Target: the Fe-S cluster assembly protein HesB, from Actinomycetes.

Target sequence: MLVLTQAAAEVVKSVTSAPQLPQAAGLRISSSVAGPEDASSLQVEAVPGPDAEDQVLEAAGARVFVAPQAARYLDDKILDAQVDETGNARFSLGVQEPGEV

Starting nanobody, numbered sequentially: QLQLVESGGGLVQAGGSMRLSCAASGSISNAIDGWHRQAPGKQRELVAAIPSDYTQYDDSVKGRFTISRDNTKNTVYLQMNSLKVEDTAVYYCARLDFSGLRVSNYWGQGTQVTVSS

All structures and binding effects described here were predicted, not measured.

## Variant 1: Phe98→Thr + Arg102→Trp

Both mutations lay in the binder's CDR3, whose contacts were unknown because the starting design had no reliable pose. The variant was predicted to associate with HesB less readily than this baseline. It also lacked a reliable pose, and neither mutation could be blamed individually.

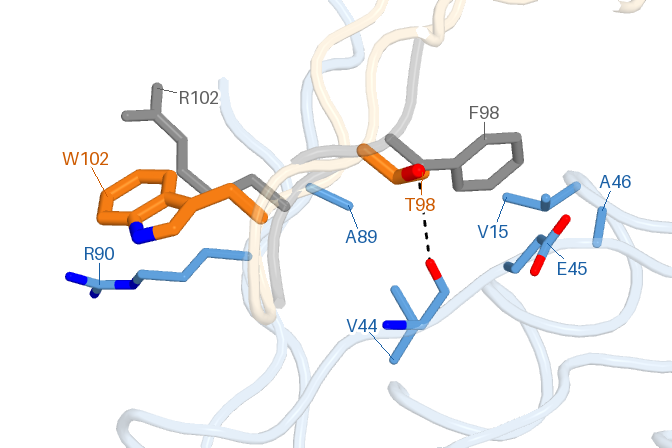
Phe98→Thr + Arg102→Trp, with old side chains gray, new ones orange, and target residues, including Val44 and Arg90, blue. Only one of the repeated predictions is pictured each time, with dashes for its possible hydrogen bonds; some don't hold up in repeat predictions, and the text doesn't count them.

## Variant 2: Val103→Trp

Val103, also in CDR3, had no established partners. Engineered into the baseline, Val103→Trp loosened predicted binding. The pose remained too uncertain to explain why.

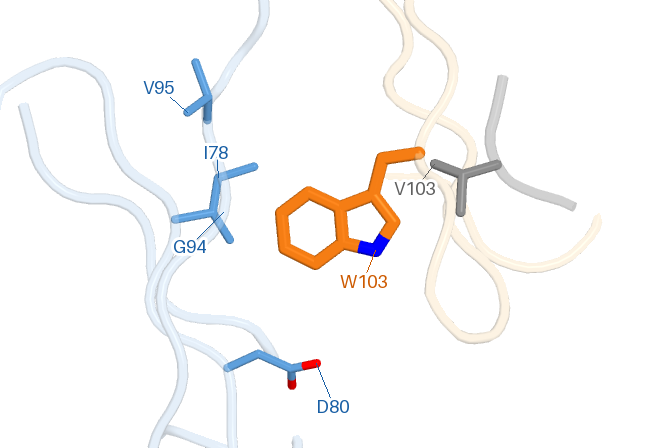
Val103→Trp near target Ile78, Asp80 and Val95, with the old binder overlaid on the new pose.

## Variant 3: Gly100→Leu

Gly100→Leu added a hydrophobic side chain at a CDR3 position of unknown contacts. It seemed unfavorable to modelled binding, and no dependable interface emerged to suggest a cause.

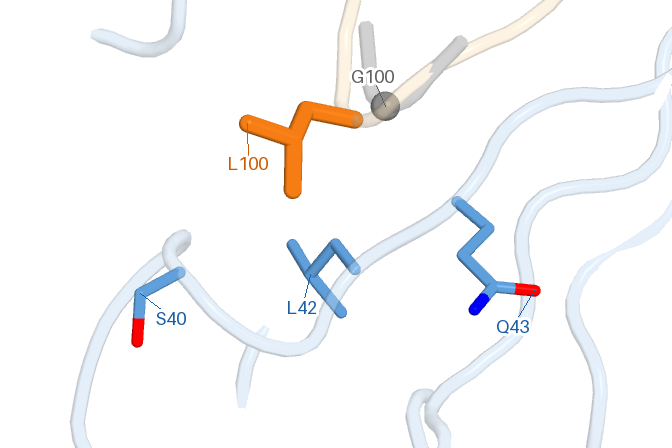
Gly100→Leu near target Ser40, Leu42 and Gln43.

## Variant 4: Val103→Ser

Binder Val103, still without known partners, became a small polar residue. This variant was expected to associate less readily than the baseline. Valine thus outperformed both a larger and a smaller replacement, though no trustworthy pose showed why.

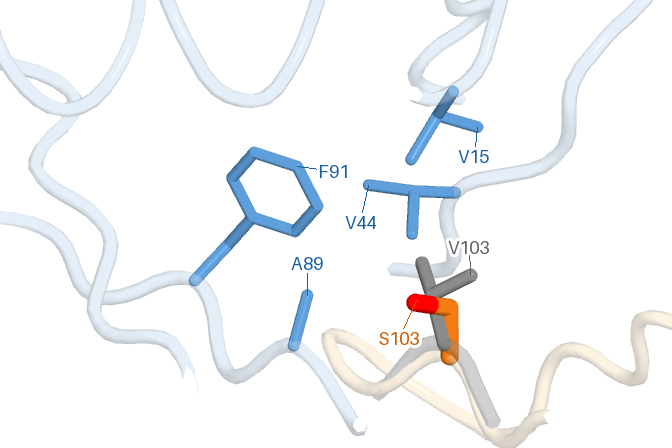
Val103→Ser near target Val15, Val44, Ala89 and Phe91.

## Variant 5: Pro51→Leu

Pro51 sat in CDR2, with no assignable contacts. Introducing Pro51→Leu tightened predicted binding, and the variant became the baseline.

The binder now adopted a credible pose, with Leu51 against target Leu21 and Ala46. Leucine probably covered this hydrophobic patch better, although removing proline's backbone constraint may also have helped.

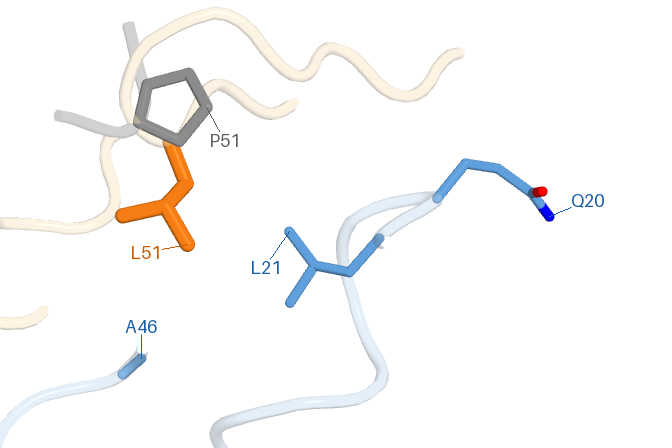
Pro51→Leu near target Gln20, Leu21 and Ala46.

## Variant 6: Ile32→Arg

In CDR1, Ile32 grazed target Val15 and Ala46. Placed in the baseline, Ile32→Arg seemed inconsequential for computed binding and was not kept. Arginine only brushed target Val15, Ser17 and Ala18, suggesting that neither side chain contributed much in this setting.

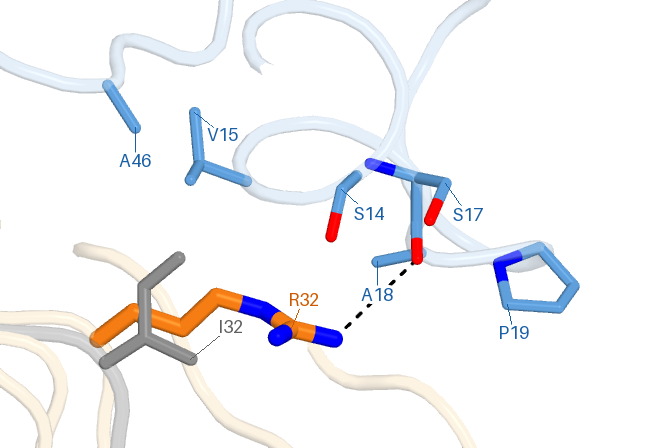
Ile32→Arg near target Val15, Ser17, Ala18 and Ala46.

## Variant 7: Gly100→Ser

Binder Gly100 now shared a backbone hydrogen bond with target Val44. The serine variant was predicted to associate about as readily as the baseline, which stayed unchanged. The bond persisted, consistent with its needing no particular side chain, and binder Phe98 gained contact with target Leu27 without evident benefit.

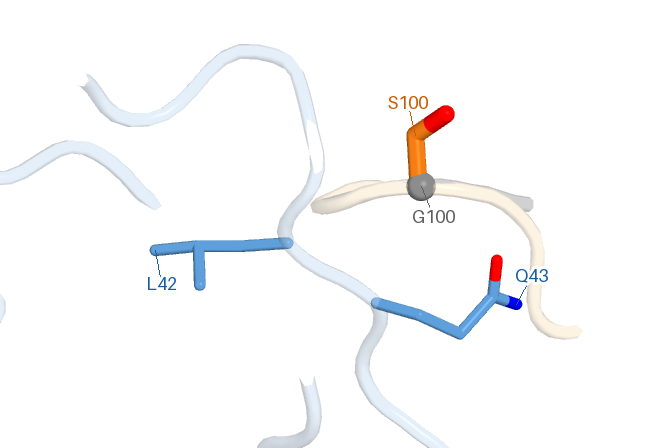
Gly100→Ser near target Leu42 and Gln43.

## Variant 8: Gly100→Ile

The same glycine, paired with target Val44, was changed to isoleucine. Built into the baseline, this mutation greatly loosened predicted binding, and the binder could no longer be placed reliably. Since serine was tolerated, isoleucine's branching next to the backbone may have hindered the pairing.

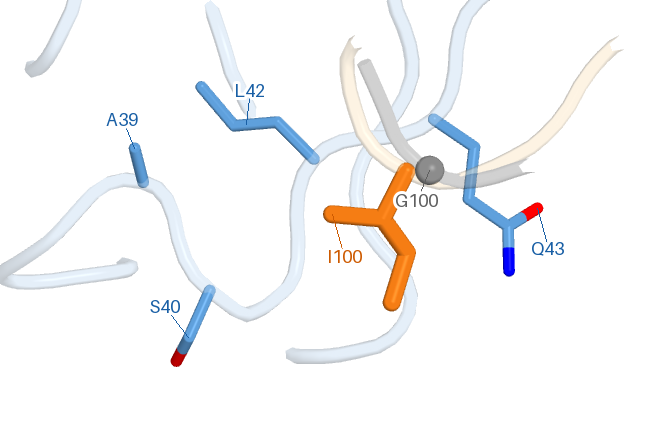
Gly100→Ile near target Ala39, Ser40, Leu42 and Gln43.

## Variant 9: Phe98→Arg

Phe98 in CDR3 rested against target Val15, Val44, Glu45 and Ala46. Phe98→Arg appeared strongly unfavorable to modelled binding and left no dependable pose. Despite the nearby glutamate, this largely nonpolar surface probably suited an aromatic ring better than a charge.

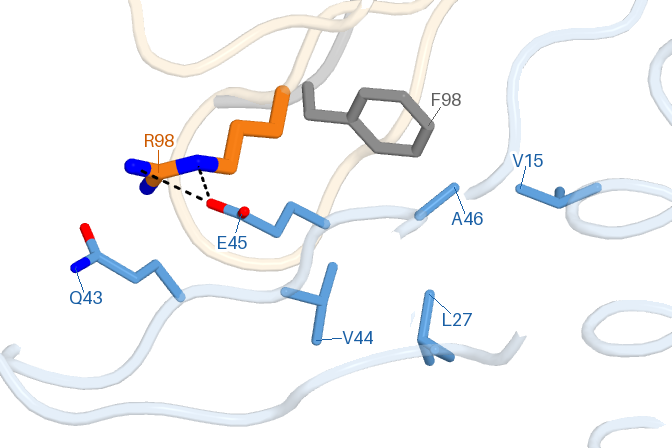
Phe98→Arg near target Val15, Val44, Glu45 and Ala46.

## Variant 10: Leu101→Gly

Leu101 in CDR3 lay against target Leu42 and Phe91 and shared a backbone hydrogen bond with the latter. The glycine variant was predicted to associate far less readily than the baseline. Its pose became uncertain, plausibly because glycine both removed hydrophobic contact and made the paired backbone more flexible.

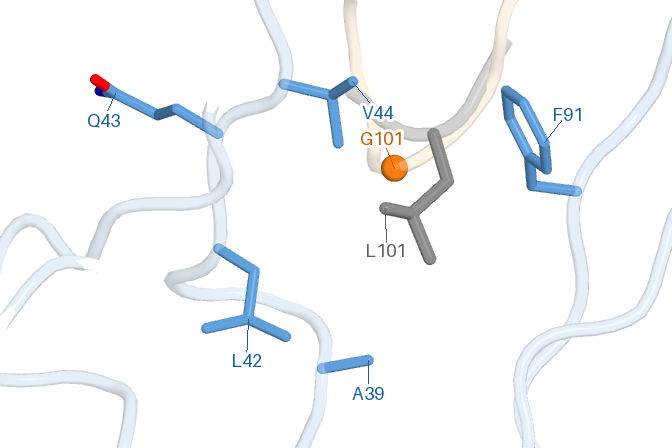
Leu101→Gly near target Leu42, Val44 and Phe91.

## Variant 11: Phe98→Lys

Lysine replaced the binder ring that covered target Val15 and Val44 through Ala46. Engineered into the baseline, Phe98→Lys sharply weakened computed binding. As with arginine, no reliable pose remained, reinforcing the inference that a flexible, positive side chain could not substitute for the ring.

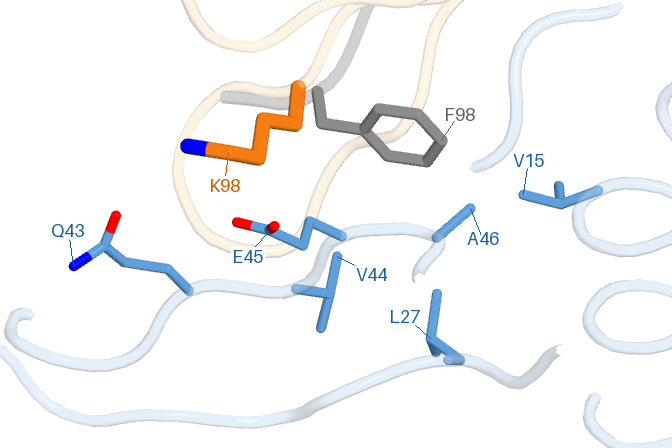
Phe98→Lys near target Val15, Val44, Glu45 and Ala46.

## Variant 12: Arg102→Asp

Arg102 in CDR3 lay against target Arg90, another positive residue. Arg102→Asp seemed favorable to predicted binding and joined Leu51 in the baseline.

Aspartate kept the contact and formed a salt bridge with Arg90, while binder Ile32 and Ala49 gained contact with target Pro19. Turning charge repulsion into attraction was the likeliest source of the improvement.

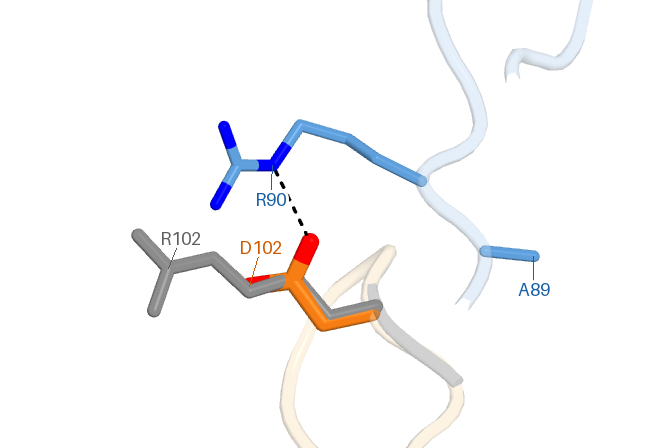
Arg102→Asp near target Ala89 and Arg90.

## Variant 13: Ser99→Gly

Ser99 in CDR3 made no consistent contact with HesB. The glycine variant was expected to associate less readily than the baseline. Glycine found no partner either, and binder Tyr54 lost its packing against target Leu21. Local contacts did not explain the result, though a looser CDR3 might have shifted the binder.

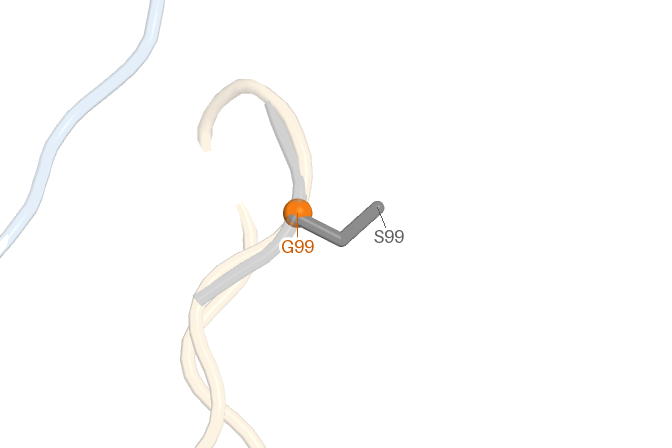
Ser99→Gly, with no target residue close enough to draw.

## Variant 14: Gln56→Gly + Ser104→Asn

Gln56 in CDR2 touched target Gln20 and hydrogen-bonded to its backbone, while Ser104 in CDR3 skimmed target Asn88. Introduced together, the mutations tightened predicted binding, and both were carried forward.

Asn104 now packed against Asn88. Gly56 scarcely reached Gln20, but the backbone of binder framework residue Leu46 gained a hydrogen bond to it. Binder Ile32 and Ser52 picked up target Leu21 and Pro48, respectively, while target Pro19 lost its packing with binder Ile32, Leu46 and Ala49. Glycine may have let this target loop resettle, and asparagine offered more reach, but neither mutation was tested alone.

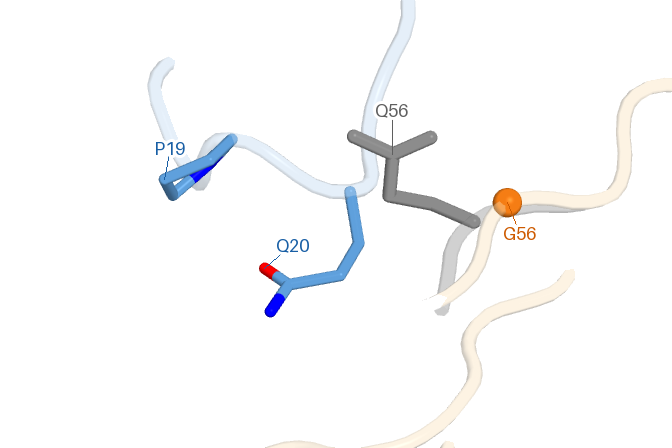
Gln56→Gly near target Pro19 and Gln20.

## Variant 15: Tyr54→Val

Tyr54 in CDR2 lay across target Leu21 and Pro22 and hydrogen-bonded to the Gln20 backbone. Placed in the baseline, Tyr54→Val seemed highly unfavorable to computed binding.

Valine touched target Pro22 and Pro48 but lost Leu21 and the hydrogen bond. The contacts just gained by binder Ile32, Leu46 and Ser52 also disappeared, suggesting that tyrosine's length and hydroxyl helped organize this side of the interface.

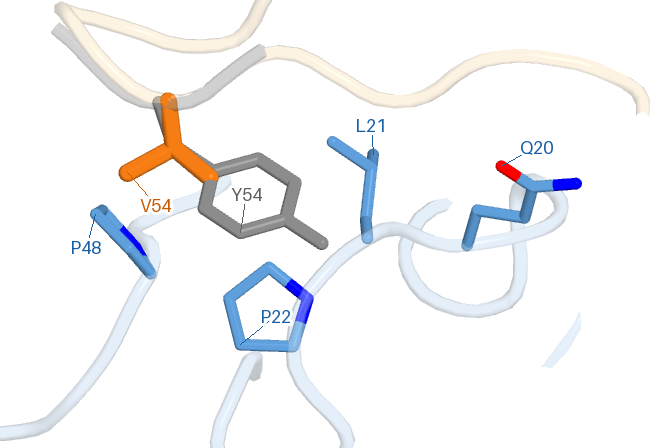
Tyr54→Val near target Gln20, Leu21, Pro22 and Pro48.

## Variant 16: Phe98→Pro

Binder Phe98 still covered target Val15, Val44, Glu45 and Ala46. The proline variant was predicted to associate far less readily than the baseline. Only the Val44 and Glu45 contacts survived. With an uncharged replacement also faring badly, loss of the large ring was the likely common cause at this position, though proline may also have strained the loop.

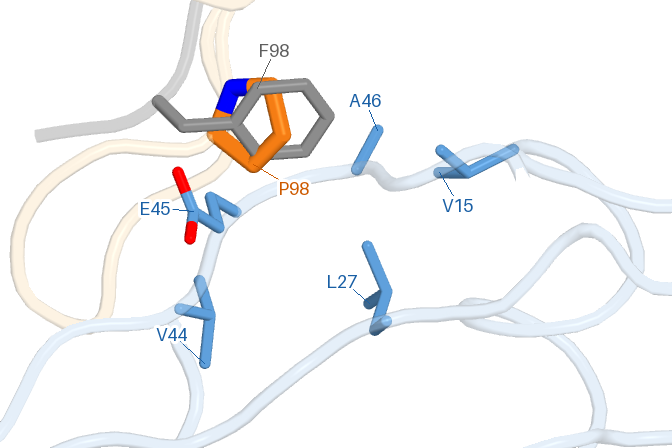
Phe98→Pro near target Val15, Val44, Glu45 and Ala46.

## Variant 17: Gly100→Tyr

Binder Gly100 remained backbone-paired with target Val44. Engineered into the baseline, Gly100→Tyr roughly preserved predicted binding and was not adopted.

Tyrosine kept the hydrogen bond and leaned on target Ser40, while binder Phe98 reached target Leu27. Bulk alone therefore seemed unlikely to explain the isoleucine result, leaving β-branching as a candidate. Leucine's setback, in a design without a reliable pose, remained unexplained.

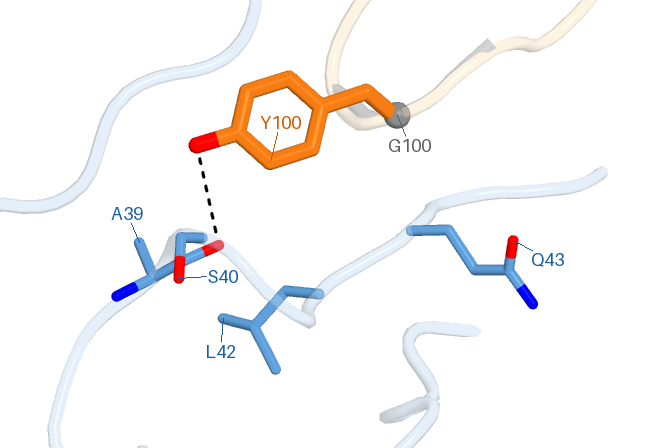
Gly100→Tyr near target Ala39, Ser40, Leu42 and Gln43.

## The best design

The best design was variant 14, carrying Pro51→Leu + Gln56→Gly + Arg102→Asp + Ser104→Asn. It was predicted to bind far better than the starting nanobody, with a confidently modelled interface.

Final sequence: QLQLVESGGGLVQAGGSMRLSCAASGSISNAIDGWHRQAPGKQRELVAAILSDYTGYDDSVKGRFTISRDNTKNTVYLQMNSLKVEDTAVYYCARLDFSGLDVNNYWGQGTQVTVSS

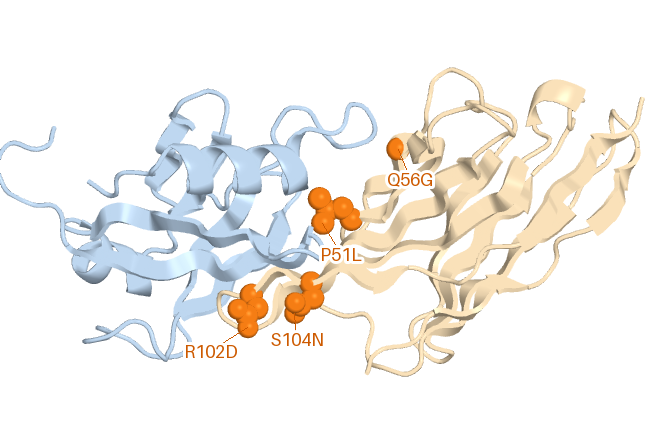
The final complex, with HesB pale blue, the binder pale orange and side chains that differ from the start as orange spheres.

## What the predictions favored

Along HesB's strands, the predictions favored a CDR3 that combined backbone pairing with hydrophobic anchors. Binder Gly100, Leu101 and Val103 paired with target Val44, Phe91 and Ala89, respectively, and binder Asn105 added hydrogen bonds to target Gly87 and Asn88. The preferred side chains were phenylalanine at 98 over target Val15 and Ala46, leucine at 101 and valine at 103 against target Phe91, and an acid at 102 facing target Arg90.

Around the target's Gln20 to Pro22 loop, they favored a hydrophobic leucine at binder position 51 and a tyrosine at 54 that could both pack and hydrogen-bond. Binder Gly56 and Asn104 were supported only as a pair.

Arginine at binder position 32 and serine or tyrosine at 100 were tolerated without predicted gain. The changes to avoid were removing the rings at 54 or 98, putting glycine at 99 or 101, placing isoleucine or possibly leucine at 100, and restoring a positive charge opposite target Arg90.